# Interface edits in an antibody Fv designed against a Campylobacterota nucleotidyltransferase domain protein

The starting design was an antibody Fv modelled against a polymerase beta nucleotidyltransferase domain-containing protein from Campylobacterota. Its VH loops lay across a target loop and the neighbouring helices, while VL reached a smaller patch near the start of the target sequence.

Target sequence: MKKKLIEILGADDNVQFAYLFGSYADDSFTEKSDVDIAVYLYDHSFDAKISLHHTLEKALYKDVDMVCLNEVKNIYLLENILNNGILMKDHEDRDFFEVKKQHEIIDFKNFKRYIDAA

Starting design: VH: QVQLVQSGAEVKKPGASVKVSCKASGYTFTSQPLHWVRQAPGQGLEWMGRIIPDTGLTKYAPRLQDRVTMTRDTSTSTVYMELSSLRSEDTAVYYCARFEVKPGPTLAYWGQGTTVTVSS VL: DVVMTQSPLSLPVTLGQPASISCKSSQSLLKSNGKTSLNWFQQRPGQSPRRLIYEASNRFSGVPDRFSGSGSGTDFTLKISRVEAEDVGVYYCMQNYGSPYTFGQGTRLEIK

Structure prediction before any mutation:
Amino acid sequence: MKKKLIEILGADDNVQFAYLFGSYADDSFTEKSDVDIAVYLYDHSFDAKISLHHTLEKALYKDVDMVCLNEVKNIYLLENILNNGILMKDHEDRDFFEVKKQHEIIDFKNFKRYIDAA
Amino acid sequence: QVQLVQSGAEVKKPGASVKVSCKASGYTFTSQPLHWVRQAPGQGLEWMGRIIPDTGLTKYAPRLQDRVTMTRDTSTSTVYMELSSLRSEDTAVYYCARFEVKPGPTLAYWGQGTTVTVSS
Amino acid sequence: DVVMTQSPLSLPVTLGQPASISCKSSQSLLKSNGKTSLNWFQQRPGQSPRRLIYEASNRFSGVPDRFSGSGSGTDFTLKISRVEAEDVGVYYCMQNYGSPYTFGQGTRLEIK
Repeated sequence: MKKKLIEILGADDNVQFAYLFGSYADDSFTEKSDVDIAVYLYDHSFDAKISLHHTLEKALYKDVDMVCLNEVKNIYLLENILNNGILMKDHEDRDFFEVKKQHEIIDFKNFKRYIDAA
Repeated sequence: QVQLVQSGAEVKKPGASVKVSCKASGYTFTSQPLHWVRQAPGQGLEWMGRIIPDTGLTKYAPRLQDRVTMTRDTSTSTVYMELSSLRSEDTAVYYCARFEVKPGPTLAYWGQGTTVTVSS
Repeated sequence: DVVMTQSPLSLPVTLGQPASISCKSSQSLLKSNGKTSLNWFQQRPGQSPRRLIYEASNRFSGVPDRFSGSGSGTDFTLKISRVEAEDVGVYYCMQNYGSPYTFGQGTRLEIK
């Protein structure tokens, strides 16, 4: 699975970087588990996302839950991907993306602690 | 169709700054980078850097990173390149160019260019 | 930085005759997916650069078939099978294998 995923994502020039996360990343998966994949794309149009999603499902013979990192707003989802995900494809901009997003996560969690303490 | 329309020509003195704009139309302002490339009179092309419009993430050529700043305004689909501490060597035509991955990765669409003249 | 070296820098050609432009990179531009990060651009007098060739050998839509690209690794060639008057301009190779992107010095094609 992981080797096949690296090959597919590596061959797709639209994918800047990508992570495997969820049950396949922490080895808690079952036969019914979706494959959770996060991608950062150059072109994240509807057609581009559908095309990649179909390619992944067809190649893996499994249901894929694909997250587009370009569009993710859920801070807890983002934190799980960045802290617990396995890097499947790297790119020179990944470090900048992670630093920026880790700052956003920290700021959100500090704000939430403040509100919850009140 | 993708169009990139740049701001007009500028005349500046050494030590000043210039800010050139590039307005994109014909596509959704996205994560596809917008690049800046300049060309001094009678010279070749020099890559200056690029910005990812939806995040504002930048990468600059090492030779220019101390003087160049790229920003964007997503509400107007416009990218800006600012070059500070201008020297006569910065006299050039400044192009914006959009990176695209289809049919293959390249600088696919180019603006009309903005002439910046730095003179005493 | 990847250094891109073009030759010749000046190329006078008789109308209707072939032209050939060489581009060499200081390192291989072949990616692990088998694609080559080498591009060709044409800049006509007074105009912006225009895309011609991607991935060393593929023409963009609207580029006449008299233009062809070839090569792999570090050695690349742009050929024009029959030069026309509208082909006058400067031709650049560019690598986008990595940042910073770098260009060859340009080859000025002129009709003699």

Numbering is sequential along each chain, and binder residues are marked VH or VL. Target Tyr42 sat at the centre of the interface, with VH Gln32, Pro33, Phe99 and Val101 gathered around it. In the helical region, VH Leu57 rested on target Phe96, and VH Arg50 and Lys59 formed salt bridges with target Asp93 and Glu92, respectively. VL Lys31 and Lys35 both paired with target Asp13.

Each variant was made from the incumbent, the best design at that point, and compared with it. All structures, and every gain, loss or lack of change described here, were estimated by computation rather than measured.

## Variant 1: VH leucine 57 to phenylalanine

Changing VH leucine 57 to phenylalanine gave a predicted gain. In CDR-H2, the leucine had reached only target Phe96, whereas the phenylalanine also lay against Asp93, Phe97 and Lys100. The broader aromatic ring probably covered this partly hydrophobic helical surface more fully. The variant became the incumbent.

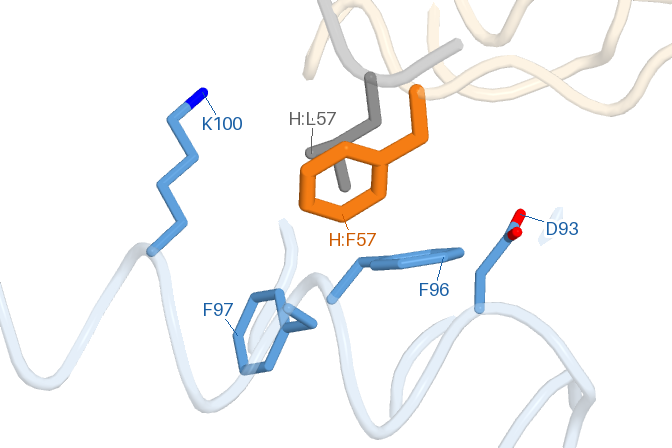
VH leucine 57 to phenylalanine, with the old side chain in gray, the new one in orange, and target Asp93, Phe96, Phe97 and Lys100 in blue. Here and below, any dashes link polar atoms that lie close in one sampled model; the text follows the consensus of the predictions, so the two can differ.

## Variant 2: VH phenylalanine 99 to arginine

The edit of VH phenylalanine 99 to arginine caused a large predicted loss and was discarded. The CDR-H3 phenylalanine had packed against target Tyr42, and the variant could not be placed reliably on the target. A flexible, charged side chain may have been a poor substitute for a ring at the heart of the interface.

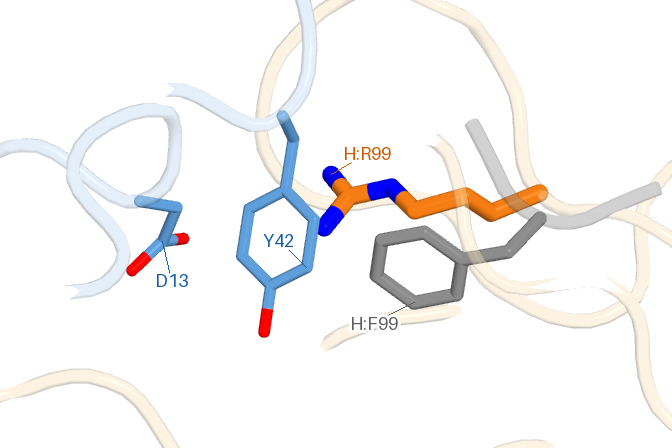
VH phenylalanine 99 to arginine, with target Asp13 and Tyr42.

## Variant 3: VH proline 103 to arginine

With VH proline 103 changed to arginine, predicted affinity fell, and the incumbent stood. This CDR-H3 proline had no persistent target contact and the variant's pose was uncertain, so contacts did not explain the result. Proline restricts the backbone and may have helped to shape the loop.

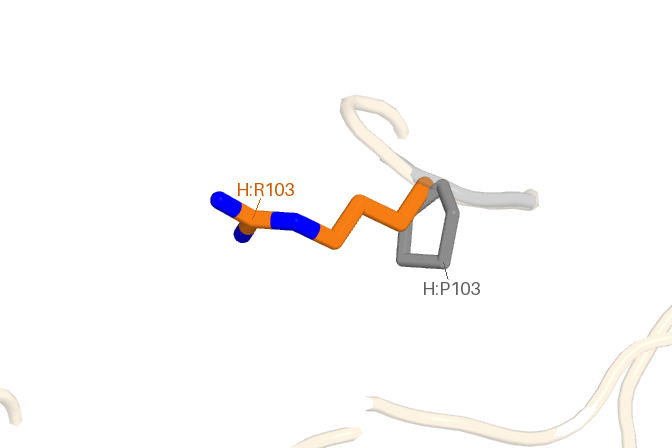
VH proline 103 to arginine, with no target residue near enough to be drawn.

## Variant 4: VH proline 33 to leucine and phenylalanine 57 to lysine

Combining VH proline 33 to leucine with VH phenylalanine 57 to lysine produced a far poorer predicted binder. The proline had touched target Tyr42, and the phenylalanine had covered the helical patch around target Phe96. No dependable pose emerged for the variant. Either edit could have disturbed packing, and neither was kept.

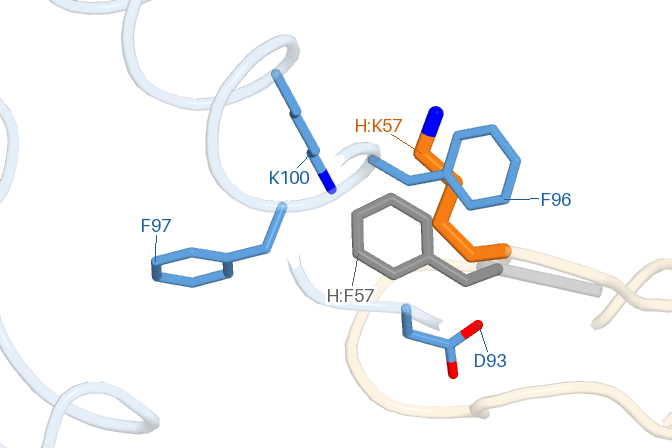
VH phenylalanine 57 to lysine, with the variant laid onto the earlier pose beside target Asp93, Phe96, Phe97 and Lys100.

## Variant 5: VH proline 33 to threonine

On changing VH proline 33 to threonine, predicted affinity rose. The threonine preserved the packing of this CDR-H1 position against target Tyr42 and added hydrogen bonds to that residue's backbone, through both its own backbone and its side chain. Proline has neither an amide hydrogen nor a hydroxyl, which plausibly accounted for the difference.

The pose also shifted. The backbones of VH Thr30 and Ser31 gained hydrogen bonds to target His44, and VH Gln32 exchanged its packing on target Tyr42 for a hydrogen bond to Asp43. VH Arg50 lost a salt bridge to target Glu92, and VH Phe57 lost contact with target Lys100. The edit was carried forward.

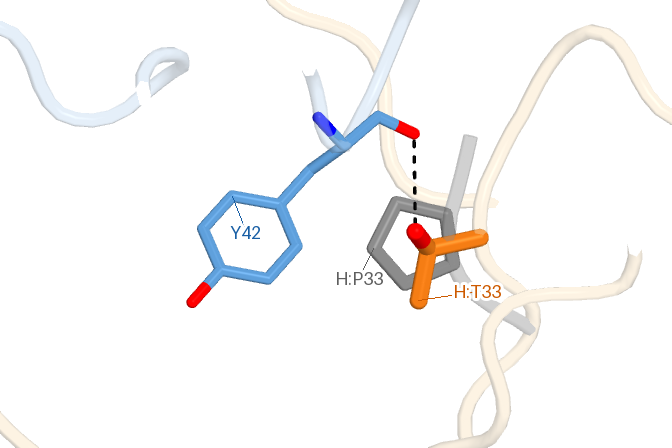
VH proline 33 to threonine beside target Tyr42, with the old binder laid onto the new pose.

## Variant 6: VH glutamine 32 to histidine and isoleucine 52 to methionine

A variant pairing VH glutamine 32 to histidine with VH isoleucine 52 to methionine was predicted to bind better and became the incumbent. The glutamine had packed against and hydrogen-bonded to target Asp43, whereas the histidine only grazed Tyr42, Asp43 and Ser45. In CDR-H2, methionine lay against target Tyr40 and Tyr42 as isoleucine had, and VH Asp54 lost its packing on target Asn70. These contacts offered no clear reason for the gain, and the comparison could not separate the two edits.

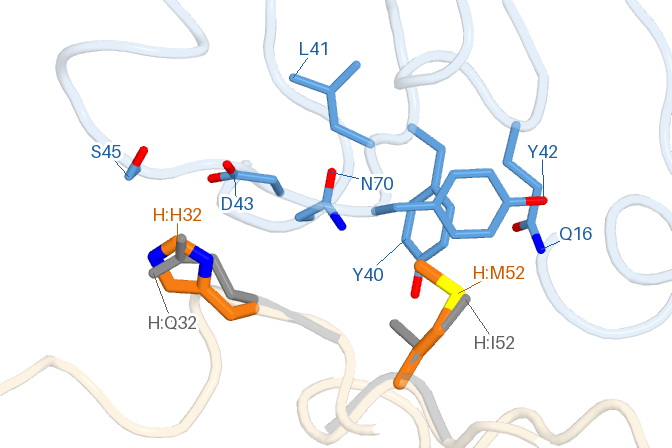
VH isoleucine 52 to methionine and glutamine 32 to histidine, with target residues including Tyr40, Tyr42, Asp43 and Ser45.

## Variant 7: VH valine 101 to serine and lysine 102 to serine

Together, VH valine 101 to serine and VH lysine 102 to serine left predicted affinity essentially unchanged. The valine had packed against target Asn14, Asp43 and Ala48. VH Ser101 kept the Asn14 packing and a backbone hydrogen bond to Asp43, and added side-chain hydrogen bonds to both. VH Ser102 made only faint contacts, giving up the lysine's packing on target Asp47 and Ser51 and its hydrogen bond to Ser51. New polar contacts may have offset those lost along this stretch of CDR-H3. The incumbent was retained.

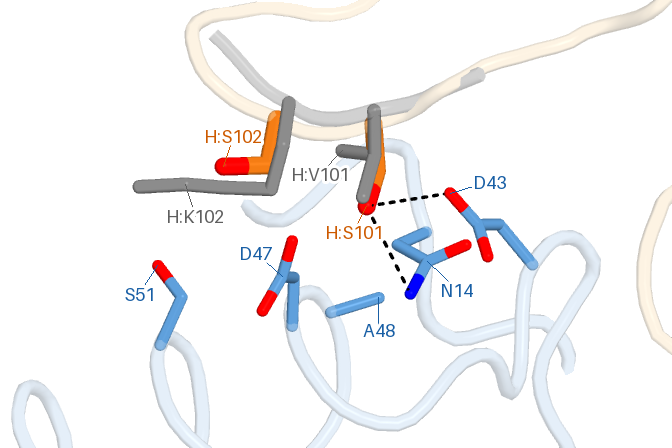
VH valine 101 to serine and lysine 102 to serine, with target Asn14, Asp43, Asp47, Ala48 and Ser51.

## Variant 8: VH phenylalanine 99 to serine

After the edit of VH phenylalanine 99 to serine, predicted affinity fell sharply. In the incumbent the ring lay against target Tyr42 and Asp43, while the variant had no trustworthy pose. Since small serine and long arginine both fared badly, the position appeared to need nonpolar bulk, and phenylalanine stayed.

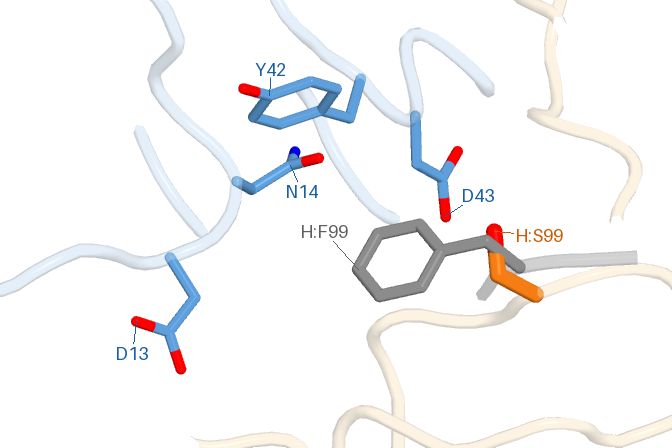
VH phenylalanine 99 to serine, with target Asp13, Asn14, Tyr42 and Asp43.

## Variant 9: VL asparagine 33 to isoleucine and serine 37 to methionine

The CDR-L1 edits VL asparagine 33 to isoleucine and VL serine 37 to methionine brought a predicted loss and were dropped. Isoleucine still touched target Ala11 but could not reproduce the asparagine's hydrogen bond to its backbone. Methionine, like serine, only brushed target Asp13. Elsewhere, VH Asp54 lost a hydrogen bond to target His44, and VH Pro105 lost its packing on target Asp13. The missing bond to Ala11 may have contributed, although neither edit was tested alone.

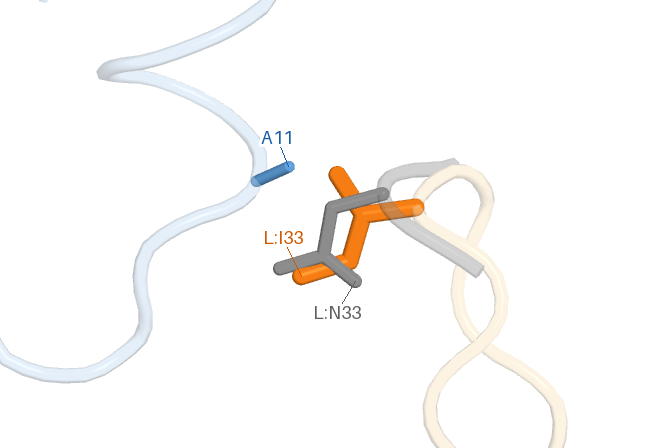
VL asparagine 33 to isoleucine, with target Ala11.

## Variant 10: VH threonine 33 to asparagine

Changing VH threonine 33 to asparagine made a much poorer predicted binder. The asparagine merely skimmed target Gln16 and Tyr42, without the threonine's hydrogen bonds to the Tyr42 backbone. The pose shifted, and VH Met52 lost its packing on target Tyr42 and VH Thr55 its hydrogen bond to target Tyr40. New contacts, such as VH Val101 against target Tyr42, apparently did not compensate. Threonine was retained.

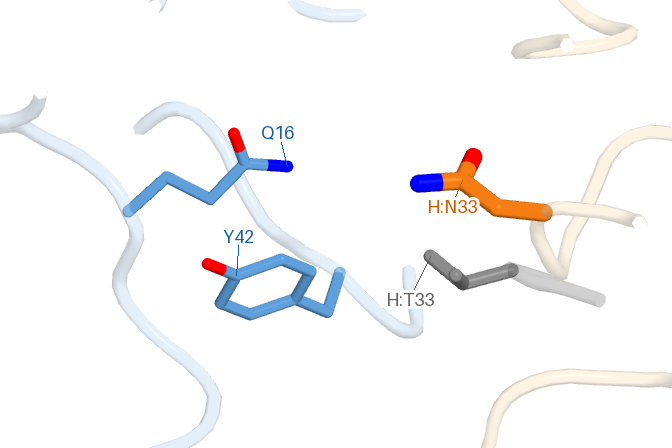
VH threonine 33 to asparagine, with target Gln16 and Tyr42.

## Variant 11: VH threonine 30 to glutamine

The edit of VH threonine 30 to glutamine was predicted to be about neutral and was not adopted. Both residues hydrogen-bonded to target His44 through their backbone, which probably explained why the side chain mattered little at this CDR-H1 position.

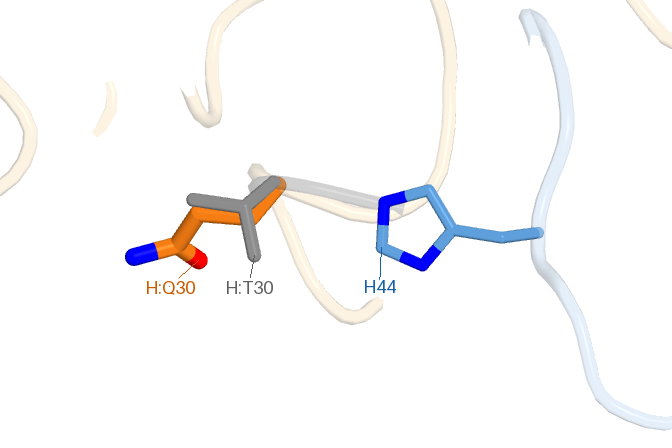
VH threonine 30 to glutamine, with target His44.

## Variant 12: VH threonine 33 to methionine

With VH threonine 33 changed to methionine, the design was predicted to bind worse. Methionine kept the packing and the backbone-to-backbone hydrogen bond with target Tyr42, but lacked the bond made by the threonine hydroxyl. VH Asp54 also lost its hydrogen bond to target His44. The surviving backbone pairing may explain why this loss was milder than with asparagine. The incumbent stood.

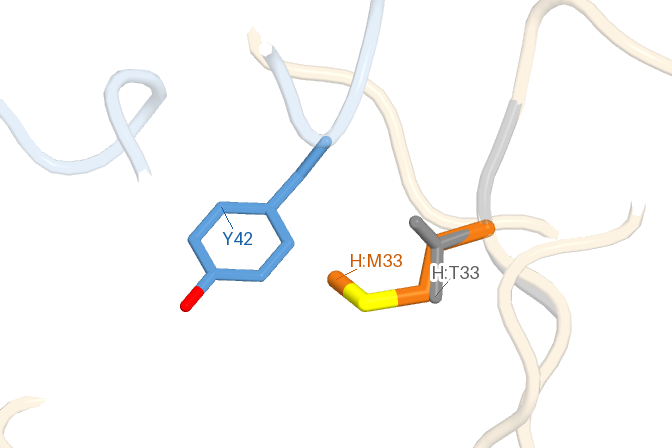
VH threonine 33 to methionine, with target Tyr42.

## Variant 13: VH arginine 50 to glutamate

Switching VH arginine 50 to glutamate led to a large predicted loss, and the edit was rejected. In the incumbent, this CDR-H2 arginine made only glancing contact with target Gln16, Tyr42, His91 and Asp93, and the glutamate just reached Tyr42. Lost packing seemed too slight an explanation. More likely, the reversal placed a negative charge unfavourably near target Glu92 and Asp93, each of which had paired with the arginine in earlier models.

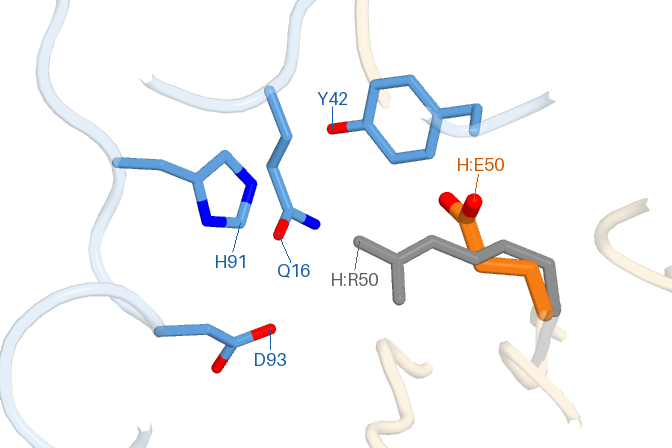
VH arginine 50 to glutamate, with target Gln16, Tyr42, His91 and Asp93.

## Variant 14: VH threonine 55 to glutamate

Switching VH threonine 55 to glutamate yielded a better predicted binder. The CDR-H2 threonine had packed against and hydrogen-bonded to target Tyr40. Glutamate gave up that bond but kept the packing, extended it to target Phe97 and Lys100, and formed salt bridges with Lys100 and Lys101. Its length and negative charge appeared well matched to this basic stretch of helix.

Nearby, VH Met52 gained contact with target Gln16, and VH Asp54 traded a hydrogen bond to target Tyr40 for packing on His44 and Asn70. The variant became the incumbent.

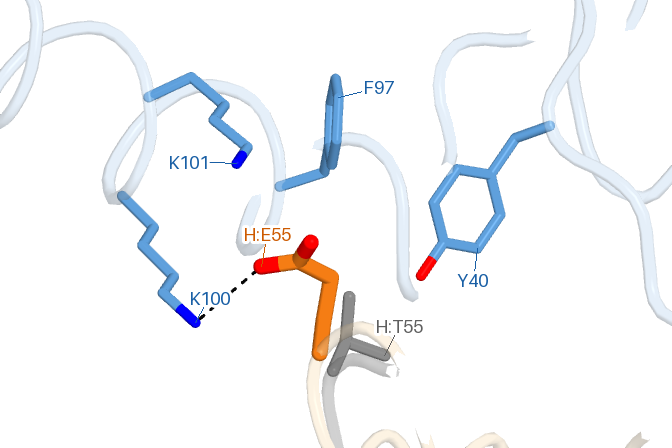
VH threonine 55 to glutamate, with target Tyr40, Phe97, Lys100 and Lys101.

## Variant 15: VH phenylalanine 99 to serine

Applied to the new incumbent, VH phenylalanine 99 to serine again caused a steep predicted loss. In a shifted pose, the serine hydrogen-bonded to target Glu92, but the ring's packing on target Tyr42 and Asp43 was gone. VH Asp54, Val101 and Pro105 also lost packing on target His44, Ala48 and Asp13, respectively. The phenylalanine thus seemed to help seat the surrounding loops, and it was kept.

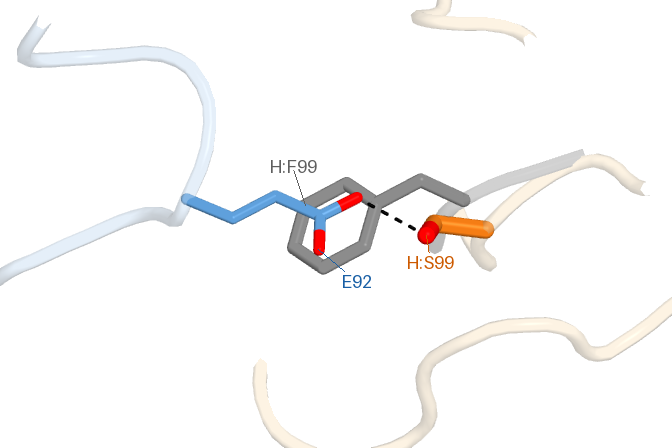
VH phenylalanine 99 to serine beside target Glu92, with the old binder laid onto the new pose.

## Variant 16: VH histidine 32 to glutamine

Reverting VH histidine 32 to glutamine lowered predicted affinity. Both residues packed against target Asp43, so the local contacts gave no explanation, although VH Glu55 lost contact with target Phe97. This variant isolated one of the edits in variant 6 and supported a contribution from histidine, at least in this background. Histidine remained.

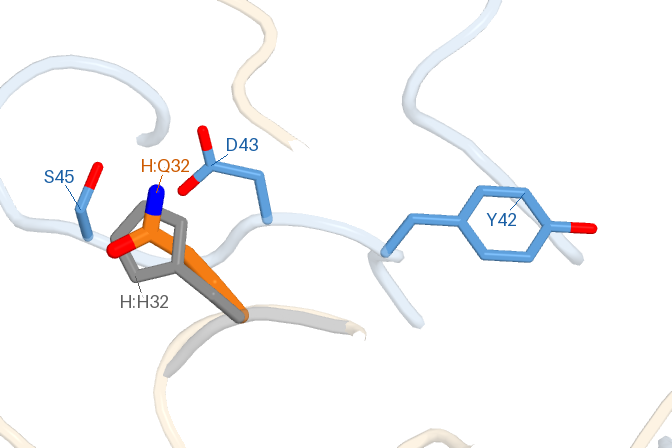
VH histidine 32 to glutamine, with target Tyr42, Asp43 and Ser45.

## Variant 17: VH threonine 33 to asparagine

When VH threonine 33 to asparagine was repeated on this incumbent, the variant was predicted to bind far worse and was set aside. The hydrogen bonds to the target Tyr42 backbone again gave way to marginal contact with Gln16 and Tyr42. VH Glu55 lost its packing on target Phe97 and came close to the like-charged Glu104, while VH Phe99 and Val101 lost packing on target Asp43 and Ala48, respectively. As before, the loss of the threonine's bonds seemed to unsettle the wider interface.

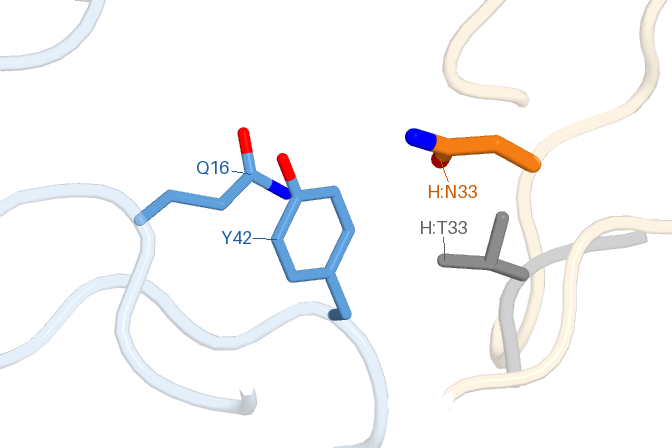
VH threonine 33 to asparagine, shown with target Gln16 and Tyr42.

## The final design and what the target favours

The best design was variant 14, which had a confidently modelled interface and was predicted to bind far better than the start. Its edits all lay in VH: glutamine 32 to histidine, proline 33 to threonine, isoleucine 52 to methionine, threonine 55 to glutamate and leucine 57 to phenylalanine.

Final design: VH: QVQLVQSGAEVKKPGASVKVSCKASGYTFTSHTLHWVRQAPGQGLEWMGRIMPDEGFTKYAPRLQDRVTMTRDTSTSTVYMELSSLRSEDTAVYYCARFEVKPGPTLAYWGQGTTVTVSS VL: DVVMTQSPLSLPVTLGQPASISCKSSQSLLKSNGKTSLNWFQQRPGQSPRRLIYEASNRFSGVPDRFSGSGSGTDFTLKISRVEAEDVGVYYCMQNYGSPYTFGQGTRLEIK

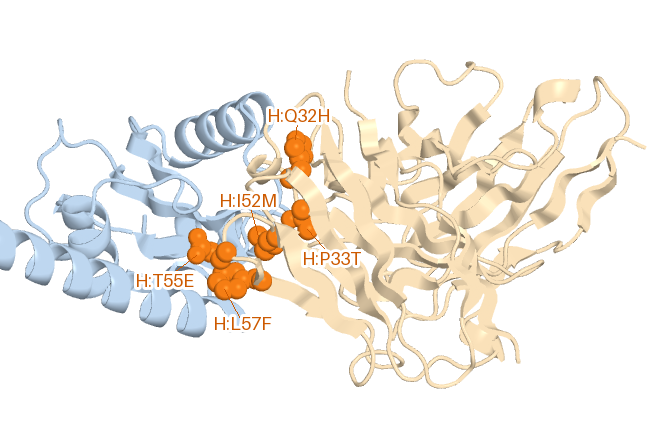
The whole final complex, with the target in pale blue, the binder in pale orange and the side chains that differ from the start as orange spheres.

The predictions favoured a binder anchored on the target loop from Tyr42 to His44. That meant an aromatic ring at VH 99, a threonine at VH 33 bonding to the target backbone, and histidine over glutamine at VH 32. Along the target helix, they favoured an aromatic side chain at VH 57 against Phe96 and Phe97, together with locally matched charges: positive at VH 50 near Asp93, and negative at VH 55 near Lys100 and Lys101. VH Met52 packed on target Tyr40 and Tyr42, though its own contribution was never isolated.

Glutamine at VH 30 and paired serines at VH 101 and 102 were tolerated without predicted benefit. The predictions most strongly disfavoured serine or arginine at VH 99, asparagine at VH 33, an acid at VH 50, and leucine at VH 33 combined with lysine at VH 57. Less severely, they also argued against methionine at VH 33, arginine in place of VH Pro103, and the paired hydrophobic replacements at VL 33 and 37.